Nanobody designs against a bacterial thioesterase-like protein

A histidine on one strand of the target, a bacterial thioesterase-like protein, lay against a tyrosine, a proline and a phenylalanine of the starting nanobody. All three belonged to CDR3, the third of its binding loops. Every structure and every shift in binding described here came from computation, not experiment.

Target sequence: MSLAPYECQVLAAWLDYNGHMNVASYLKVFDVATDHVFAQLGIGPEYVEEAKSSLFAVEQHLVYDRELREGDKVAVRASMLEVTDKKLHIIMTMHNLDGAYQAASCEHLFIHVDMVTRRAVSWGSDVQTRLRSYVEPLVDNALKSRINRAIQVQR

Starting nanobody: EVQLVESGGGLVQPGGSLRLSCAASGVTFSPYLMGWFRQAPGKGREFVATHVSFSSGGRTNYADSVKGRFTISRDNAGNSVYLQMNSLRAEDTAVYYCLFYPGGRAVPGGSPFYWGQGTQVTVSS

Modelled complex:
Amino acid sequence: MSLAPYECQVLAAWLDYNGHMNVASYLKVFDVATDHVFAQLGIGPEYVEEAKSSLFAVEQHLVYDRELREGDKVAVRASMLEVTDKKLHIIMTMHNLDGAYQAASCEHLFIHVDMVTRRAVSWGSDVQTRLRSYVEPLVDNALKSRINRAIQVQR
Amino acid sequence: EVQLVESGGGLVQPGGSLRLSCAASGVTFSPYLMGWFRQAPGKGREFVATHVSFSSGGRTNYADSVKGRFTISRDNAGNSVYLQMNSLRAEDTAVYYCLFYPGGRAVPGGSPFYWGQGTQVTVSS
């Protein structure tokens, strides 16, 4: 199974005084892209309501490769690295489609939480099987070198 | 191995038209976005037009310099993209490169941007 990219355009409000997208806005875009990913995985708002469980970000590791400017068309793509009984490990990359380059990457670790008890909880077996169908090997050597530096799923 | 092959370039007079084609082969996953960039002698490669796959809304985007004159289109199978260039001007003279950006997992070789070898468009009297 594959995930479709999230797309947006860099807004003037996201710029620093140098006319480049500020670092906080990179994370904001990755955060919105996370909602897009969760919707495709079937673990977005409807899932939260039905299962009374949600995903919390516990670790993120950003690398900034190149600047972005107002009006740049941006795509964020995601790869599922690992699904454990309670966690998702995801790497995202941000690309400028107008300039044809990678602007940043963000490695995420999410934990599945019961919203009533506020404790980590295992996936239902059907959900876990579906989520694992999105796991595919990375073939990008540069991207491989960025993951698992500080974030470890089995901590 | 992914290969992009452009065709349809050539010599044309100002005001004329050309239609460029690009076909992708060796693709193990569907393209999300295909498009066209161009490079004039001594200049950097510049954006011309892009087309997002129909399964993702089919949205198009154009450089200001070509709006109203160029039209990007794509076949329903999704592995070919076309650029209809009308009302051509001398400043449109360039090598036109096809771009492929995949919609799924990372591709071999690191960068997700795949380029064709280019096709020359020359607009001259």
């Amino acid at each position: 199974m594959s995930l479709a990219p999230y797309e947006c355009q860099v807004l003037a409000a996201w710029l620093d005084y140098n006319g480049h997208m500020n670092v906080a806005s990179y994370l904001k875009v990755f955060d919105v892209a996370t909602d897009h990913v969760f919707a495709q995985l079937g673990i977005g708002p409807e899932y939260v309501e039905e299962a009374k469980s949600s995903l919390f970000a516990v670790e993120q590791h950003l690398v900034y490769d190149r600047e972005l400017r107002e009006g740049d068309k941006v795509a964020v793509r995601a790869s599922m690295l690992e699904v454990t009984d309670k966690k998702l490990h995801i790497i995202m990359t941000m690309h400028n489609l107008d300039g044809a380059y990678q602007a940043a990457s963000c490695e995420h670790l999410f934990i599945h939480v019961d919203m009533v008890t506020r404790r980590a909880v295992s996936w239902g077996s059907d959900v876990q099987t579906r989520l694992r169908s999105y796991v595919e090997p990375l073939v990008d050597n540069a991207l491989k070198s960025r993951i698992n530096r500080a974030i470890q799923v089995q901590r | 191995e992914v290969q992009l092959v452009e065709s349809g370039g050539g010599l044309v007079q100002p005001g004329g038209s050309l239609r460029l084609s690009c076909a992708a082969s060796g693709v193990t996953f569907s393209p999300y976005l295909m498009g066209w960039f161009r490079q004039a002698p001594g200049k950097g490669r510049e954006f011309v037009a892009t087309h997002v796959s129909f399964s993702s809304g089919g949205r198009t985007n154009y450089a200001d310099s070509v709006k109203g004159r160029f039209t990007i289109s794509r076949d329903n199978a999704g592995n070919s993209v076309y650029l209809q260039m009308n009302s051509l001007r001398a400043e449109d003279t360039a090598v036109y490169y096809c771009l492929f950006y995949p919609g799924g997992r990372a591709v071999p070789g690191g960068s997700p941007f795949y380029w064709g070898q280019g096709t020359q468009v020359t607009v001259s009297s």

Residues are numbered sequentially along each chain, not by an antibody scheme. That histidine was the target's His95. Nearby, the binder's Tyr32 and Arg59 made polar contacts with the target's Glu7, while framework residues met the target loop around Asp98. Each design carried one edit to the binder and was compared with the reference, the best design up to that point.

1. Val52Phe enlarged a CDR2 residue that had only grazed the target's Glu7. The edit was predicted to impair binding. No reliable pose emerged, so the ring's contacts were unknown, but a bulky nonpolar group may have been a poor neighbour for the polar contacts around that glutamate. The starting design remained the reference.

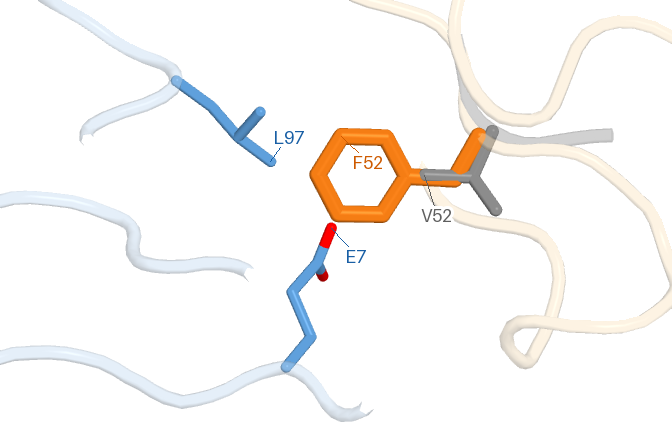
Val52Phe laid onto the reference pose near the target's Glu7 and Leu97, with the old side chain gray, the new one orange and target residues blue. These views use one predicted model apiece and draw its polar contacts as dashes; the description keeps to bonds found in a majority of the models.

2. Gly110Tyr added an aromatic ring in CDR3, where the glycine had made marginal contact with the target's Asp140. This design was predicted to bind more tightly and became the reference. The tyrosine itself only brushed the target's Gln102, but the binder's Tyr101 and Pro112 both gained packing against the target's Arg77. The benefit may therefore have been indirect: glycine is very flexible, and replacing it could have settled the loop against that arginine.

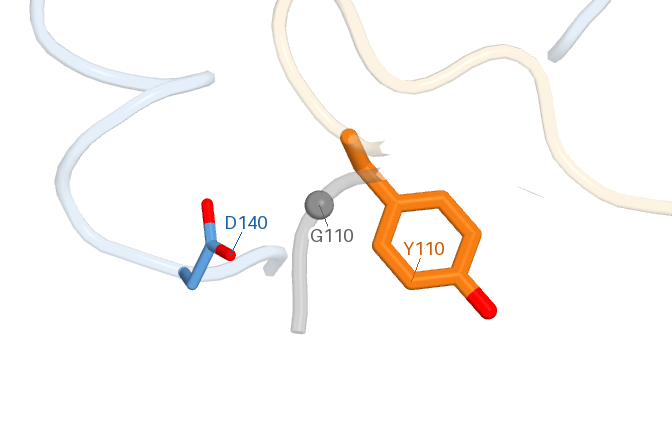
Gly110Tyr, shown with the target's Asp140.

3. Gly104Arg put a long, positively charged side chain on a CDR3 residue that had lightly touched the target's Leu3, Arg77 and Ala78. Predicted binding was much weaker, and the edit was dropped. The complex could not be modelled with confidence. Crowding where the loop ran close to the target, or repulsion from its Arg77, could have been responsible.

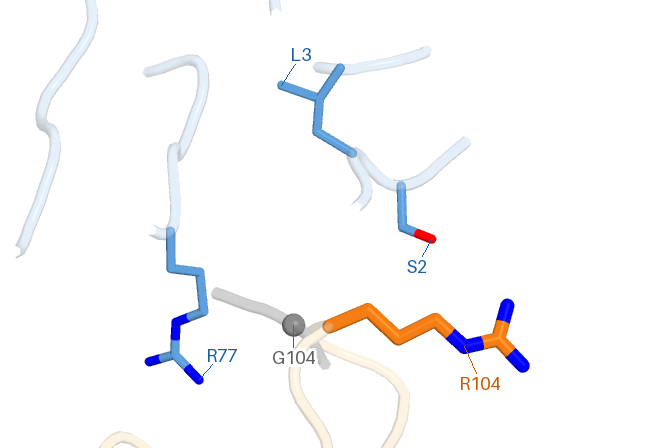
Gly104Arg, shown with the target's Ser2, Leu3 and Arg77.

4. Val107Leu lengthened a CDR3 side chain that had packed against Leu143, in a target helix. The design was predicted to bind more weakly and was set aside. The leucine lacked that contact and merely skimmed the target's Val139. Both side chains are hydrophobic, so shape was the likelier cause: valine branches next to the backbone and may have supported the loop in a way leucine could not.

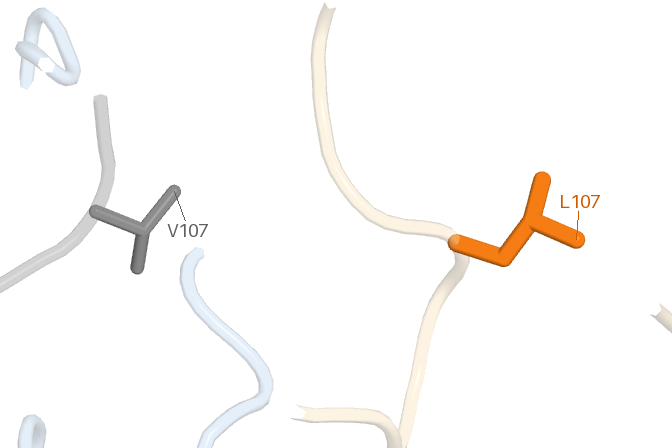
Val107Leu, with the old binder laid onto the new pose.

5. Pro108Leu replaced a CDR3 proline that had rested on the target's strand residues Ile91, Thr93 and Ser105. The edit was predicted to impair binding severely, so the proline stayed. No trustworthy pose was found. Leucine kept the nonpolar character, which suggested that the compact ring, or its restraint on the backbone, was what suited this spot.

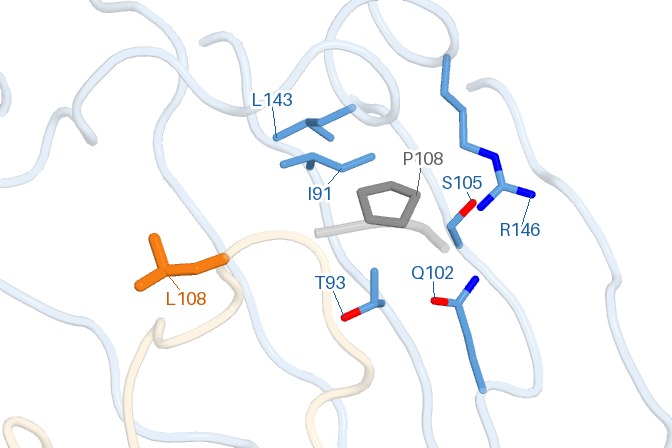
Pro108Leu laid onto the reference pose, with the target's Ile91, Thr93, Ser105 and Arg146 among the residues drawn.

6. Gly103Glu introduced an acidic side chain at a CDR3 position whose backbone had hydrogen-bonded to the target's Arg77. It was predicted to improve binding, and this design, carrying both Glu103 and Tyr110, became the reference. The glutamate packed against the target's Pro5 in place of that hydrogen bond. Elsewhere, the binder's Asn61 gained packing on the target's Lys73, while the binder's Tyr32 lost its packing on the target's Glu7. A negative charge may have been welcome near Arg77, although no salt bridge appeared and the contacts only partly explained the gain.

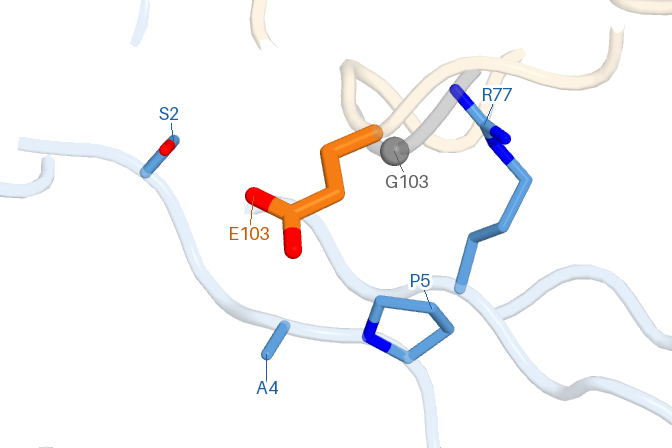
Gly103Glu, shown with the target's Ser2, Ala4, Pro5 and Arg77.

7. Pro108Leu was tried on the updated reference, where the proline packed on the target's Ile91, Thr93 and Ser105 and also accepted a backbone hydrogen bond from its Arg146. The design was predicted to bind far more weakly and was discarded. It again lacked a dependable pose, so the mismatch with leucine seemed independent of the residue at binder position 103.

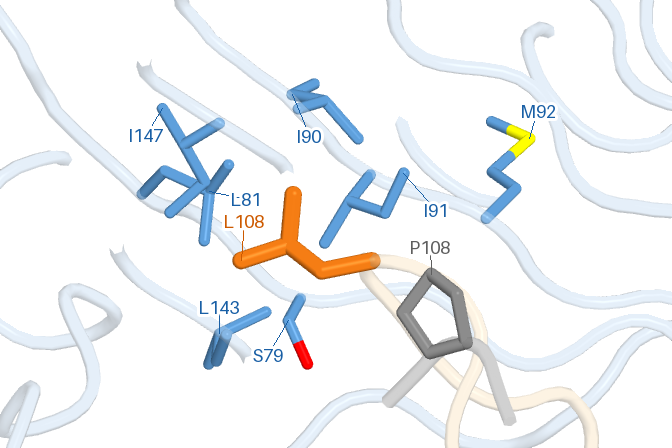
Pro108Leu laid onto the reference pose, with the target's Ile91, Met92 and Leu143 among the residues drawn.

8. Pro108Trp placed the largest side chain at the same position, where the proline had met the target's Ile91, Thr93, Ser105 and Arg146. A large loss of binding was predicted, and the reference stood. The binder could not be placed with any certainty. Tryptophan offered more surface for packing, but probably matched neither the space nor the backbone bend of proline.

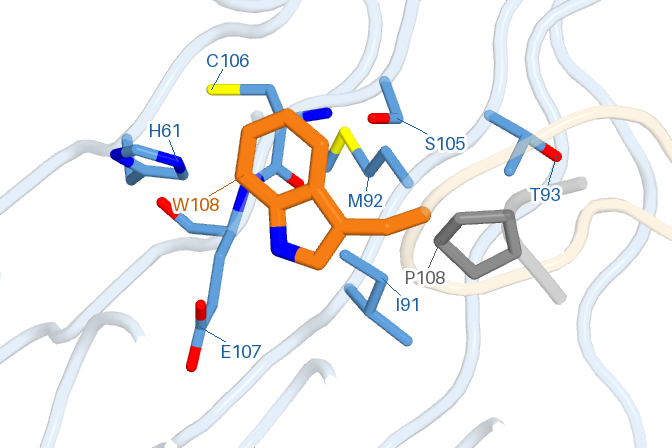
Pro108Trp laid onto the reference pose, with the target's His61, Ile91, Thr93 and Ser105 among the residues drawn.

9. Pro108Thr exchanged the proline, with those same four target contacts, for a small residue bearing a hydroxyl. This edit was predicted to impair binding sharply and was not kept. No convincing pose resulted. Because threonine is close to proline in size, excess bulk alone was unlikely to explain the losses at this position.

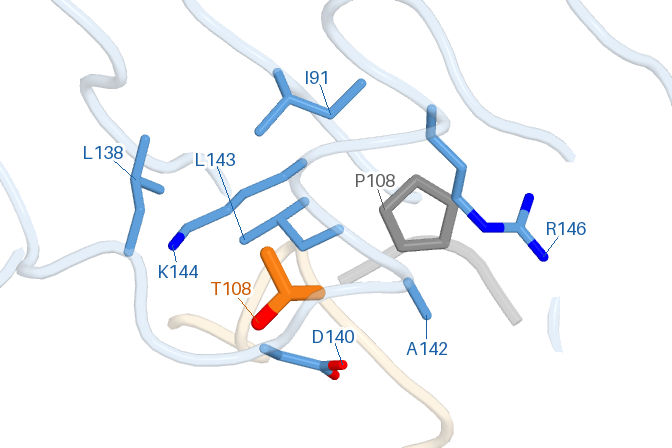
Pro108Thr laid onto the reference pose, with the target's Ile91, Leu143 and Arg146 among the residues drawn.

10. Pro108Gln set a flexible, polar side chain where the ring had lain on the target's Ile91, Thr93 and Ser105. The design was predicted to bind much more weakly, leaving the reference unchanged. The pose shifted, and the glutamine found no consistent contact. The binder's Ala106 also lost its packing on the target's Arg77 and Ala78 and its backbone hydrogen bond to the target's Ser79. That spread of damage suggested that the proline held the neighbouring stretch of loop in register, a role that would account for all four replacements.

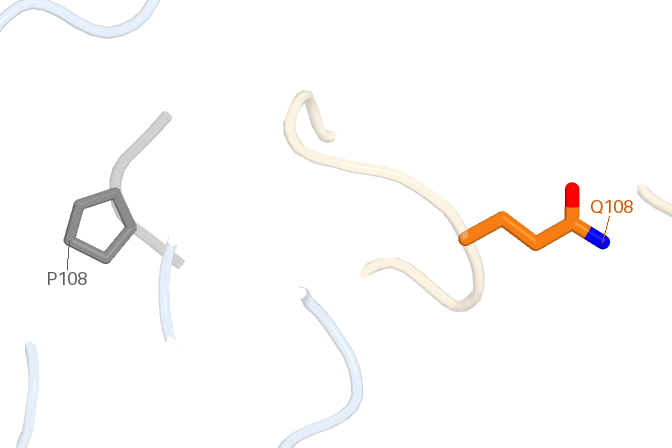
Pro108Gln, with the old binder laid onto the new pose.

11. Tyr101Asp removed a binder CDR3 ring that had packed on the target's Ala75, Arg77, His95 and Leu97, with a hydrogen bond to His95. Binding was predicted to be greatly impaired, and the tyrosine was retained. There was no confident model of the complex. Aspartate was probably too short to span those residues, and would have brought a charge onto a partly nonpolar surface.

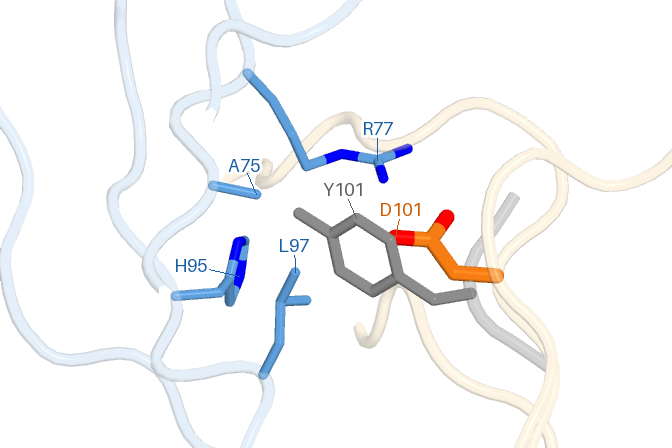
Tyr101Asp laid onto the reference pose, shown with the target's Ala75, Arg77, His95 and Leu97.

12. Glu103Leu swapped the glutamate that had packed on the target's Pro5 for a nonpolar residue of similar size. The design was predicted to bind far more weakly, so Glu103 was carried forward. Leucine made only glancing contact with the target's Ala4, Pro5 and Arg77. Since glutamate outperformed both glycine and leucine, its charge or its unbranched reach probably counted for more than simply filling space.

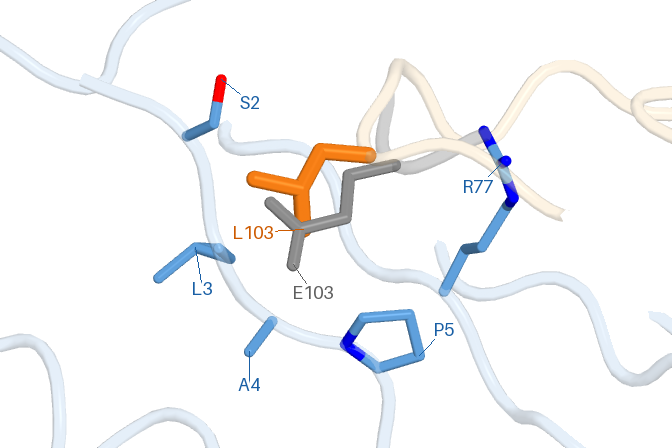
Glu103Leu, shown with the target's Ser2, Leu3, Ala4, Pro5 and Arg77.

13. Val107Leu was revisited in a reference whose valine now only brushed the target's Thr93 and Gln102. The edit was predicted to impair binding heavily and was rejected. This time no secure pose was obtained. Such faint contacts could not explain the loss, which fitted the idea that valine helped to shape the loop.

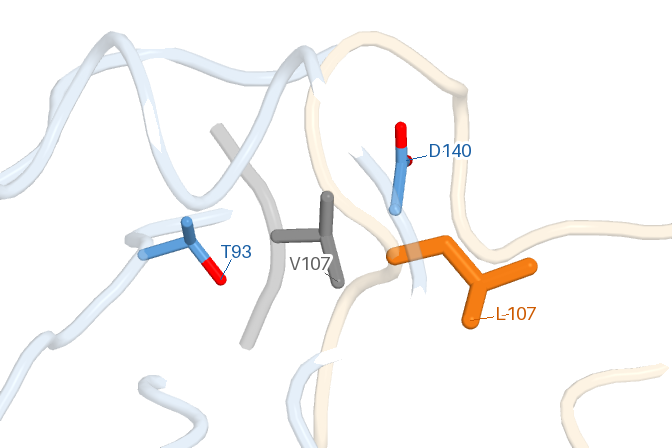
Val107Leu laid onto the reference pose, shown with the target's Thr93 and Asp140.

14. Phe113Tyr added a hydroxyl to a CDR3 ring that had nestled among the target's His95, Leu97, Ala100 and Tyr101. Much weaker binding was predicted, and the phenylalanine stayed. The variant had no well-defined pose. The hydroxyl may have lacked room, or been buried without a hydrogen-bonding partner.

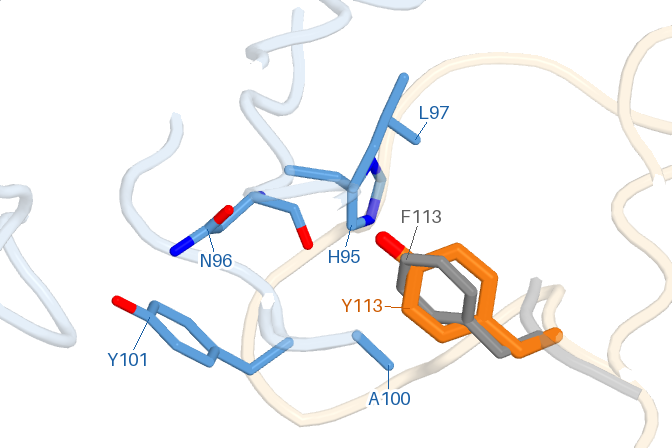
Phe113Tyr laid onto the reference pose, shown with the target's His95, Asn96, Leu97, Ala100 and Tyr101.

15. Tyr110Gly restored the original glycine in place of a tyrosine that had just grazed the target's Gln102, leaving Glu103 as the only difference from the start. The design was predicted to bind much more weakly and was not adopted. It yielded no reliable pose. This supported an indirect role for the tyrosine in steadying CDR3, and suggested that the benefit of Glu103 depended on it.

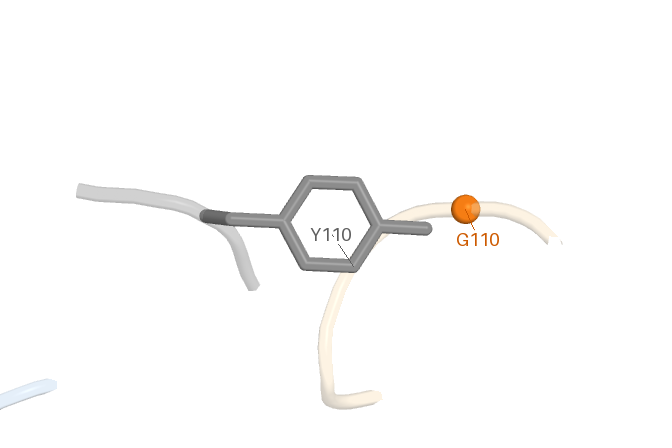
Tyr110Gly laid onto the reference pose.

The best overall was design 6, combining Gly110Tyr and Gly103Glu. It was predicted to bind far more tightly than the starting nanobody, although confidence in its modelled interface was only moderate.

Final nanobody: EVQLVESGGGLVQPGGSLRLSCAASGVTFSPYLMGWFRQAPGKGREFVATHVSFSSGGRTNYADSVKGRFTISRDNAGNSVYLQMNSLRAEDTAVYYCLFYPEGRAVPGYSPFYWGQGTQVTVSS

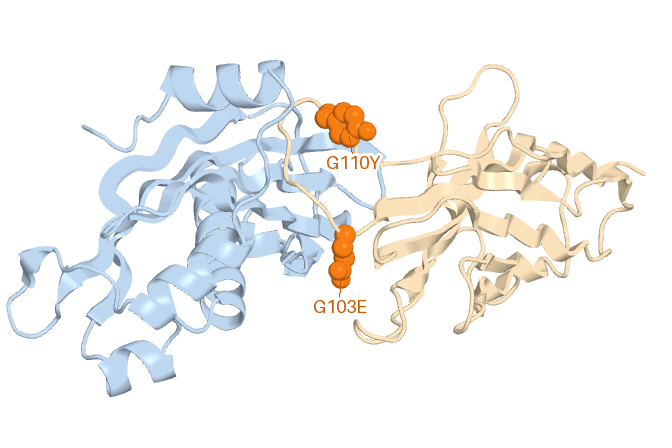
The final complex, with the target pale blue, the binder pale orange and the side chains that differ from the start as orange spheres.

The predictions favored a binder whose CDR3 lay closely along the target's strands. The target's His95 and Leu97 called for aromatic rings: tyrosine at binder position 101, packing and hydrogen-bonding, and phenylalanine without a hydroxyl at 113. The target's Ile91, Thr93 and Ser105 suited a proline at binder position 108, preceded by valine rather than leucine. The target's Arg77 took backbone hydrogen bonds from the binder's Pro102, Gly104 and Arg105, and this stretch did best with glycine at 104 and glutamate at 103, beside the target's Pro5. Tyrosine was preferred to glycine at binder position 110, despite its scant contact.

The final model also had salt bridges from the binder's Arg59 and Arg105 to the target's Glu7 and Glu136, respectively, and framework contacts with the target's Asp98 to Ala100, though no edit tested these. The predictions argued against bulk at binder position 52, a large positive residue at 104, leucine at 103, a short acid at 101, and every replacement tried for the proline at 108.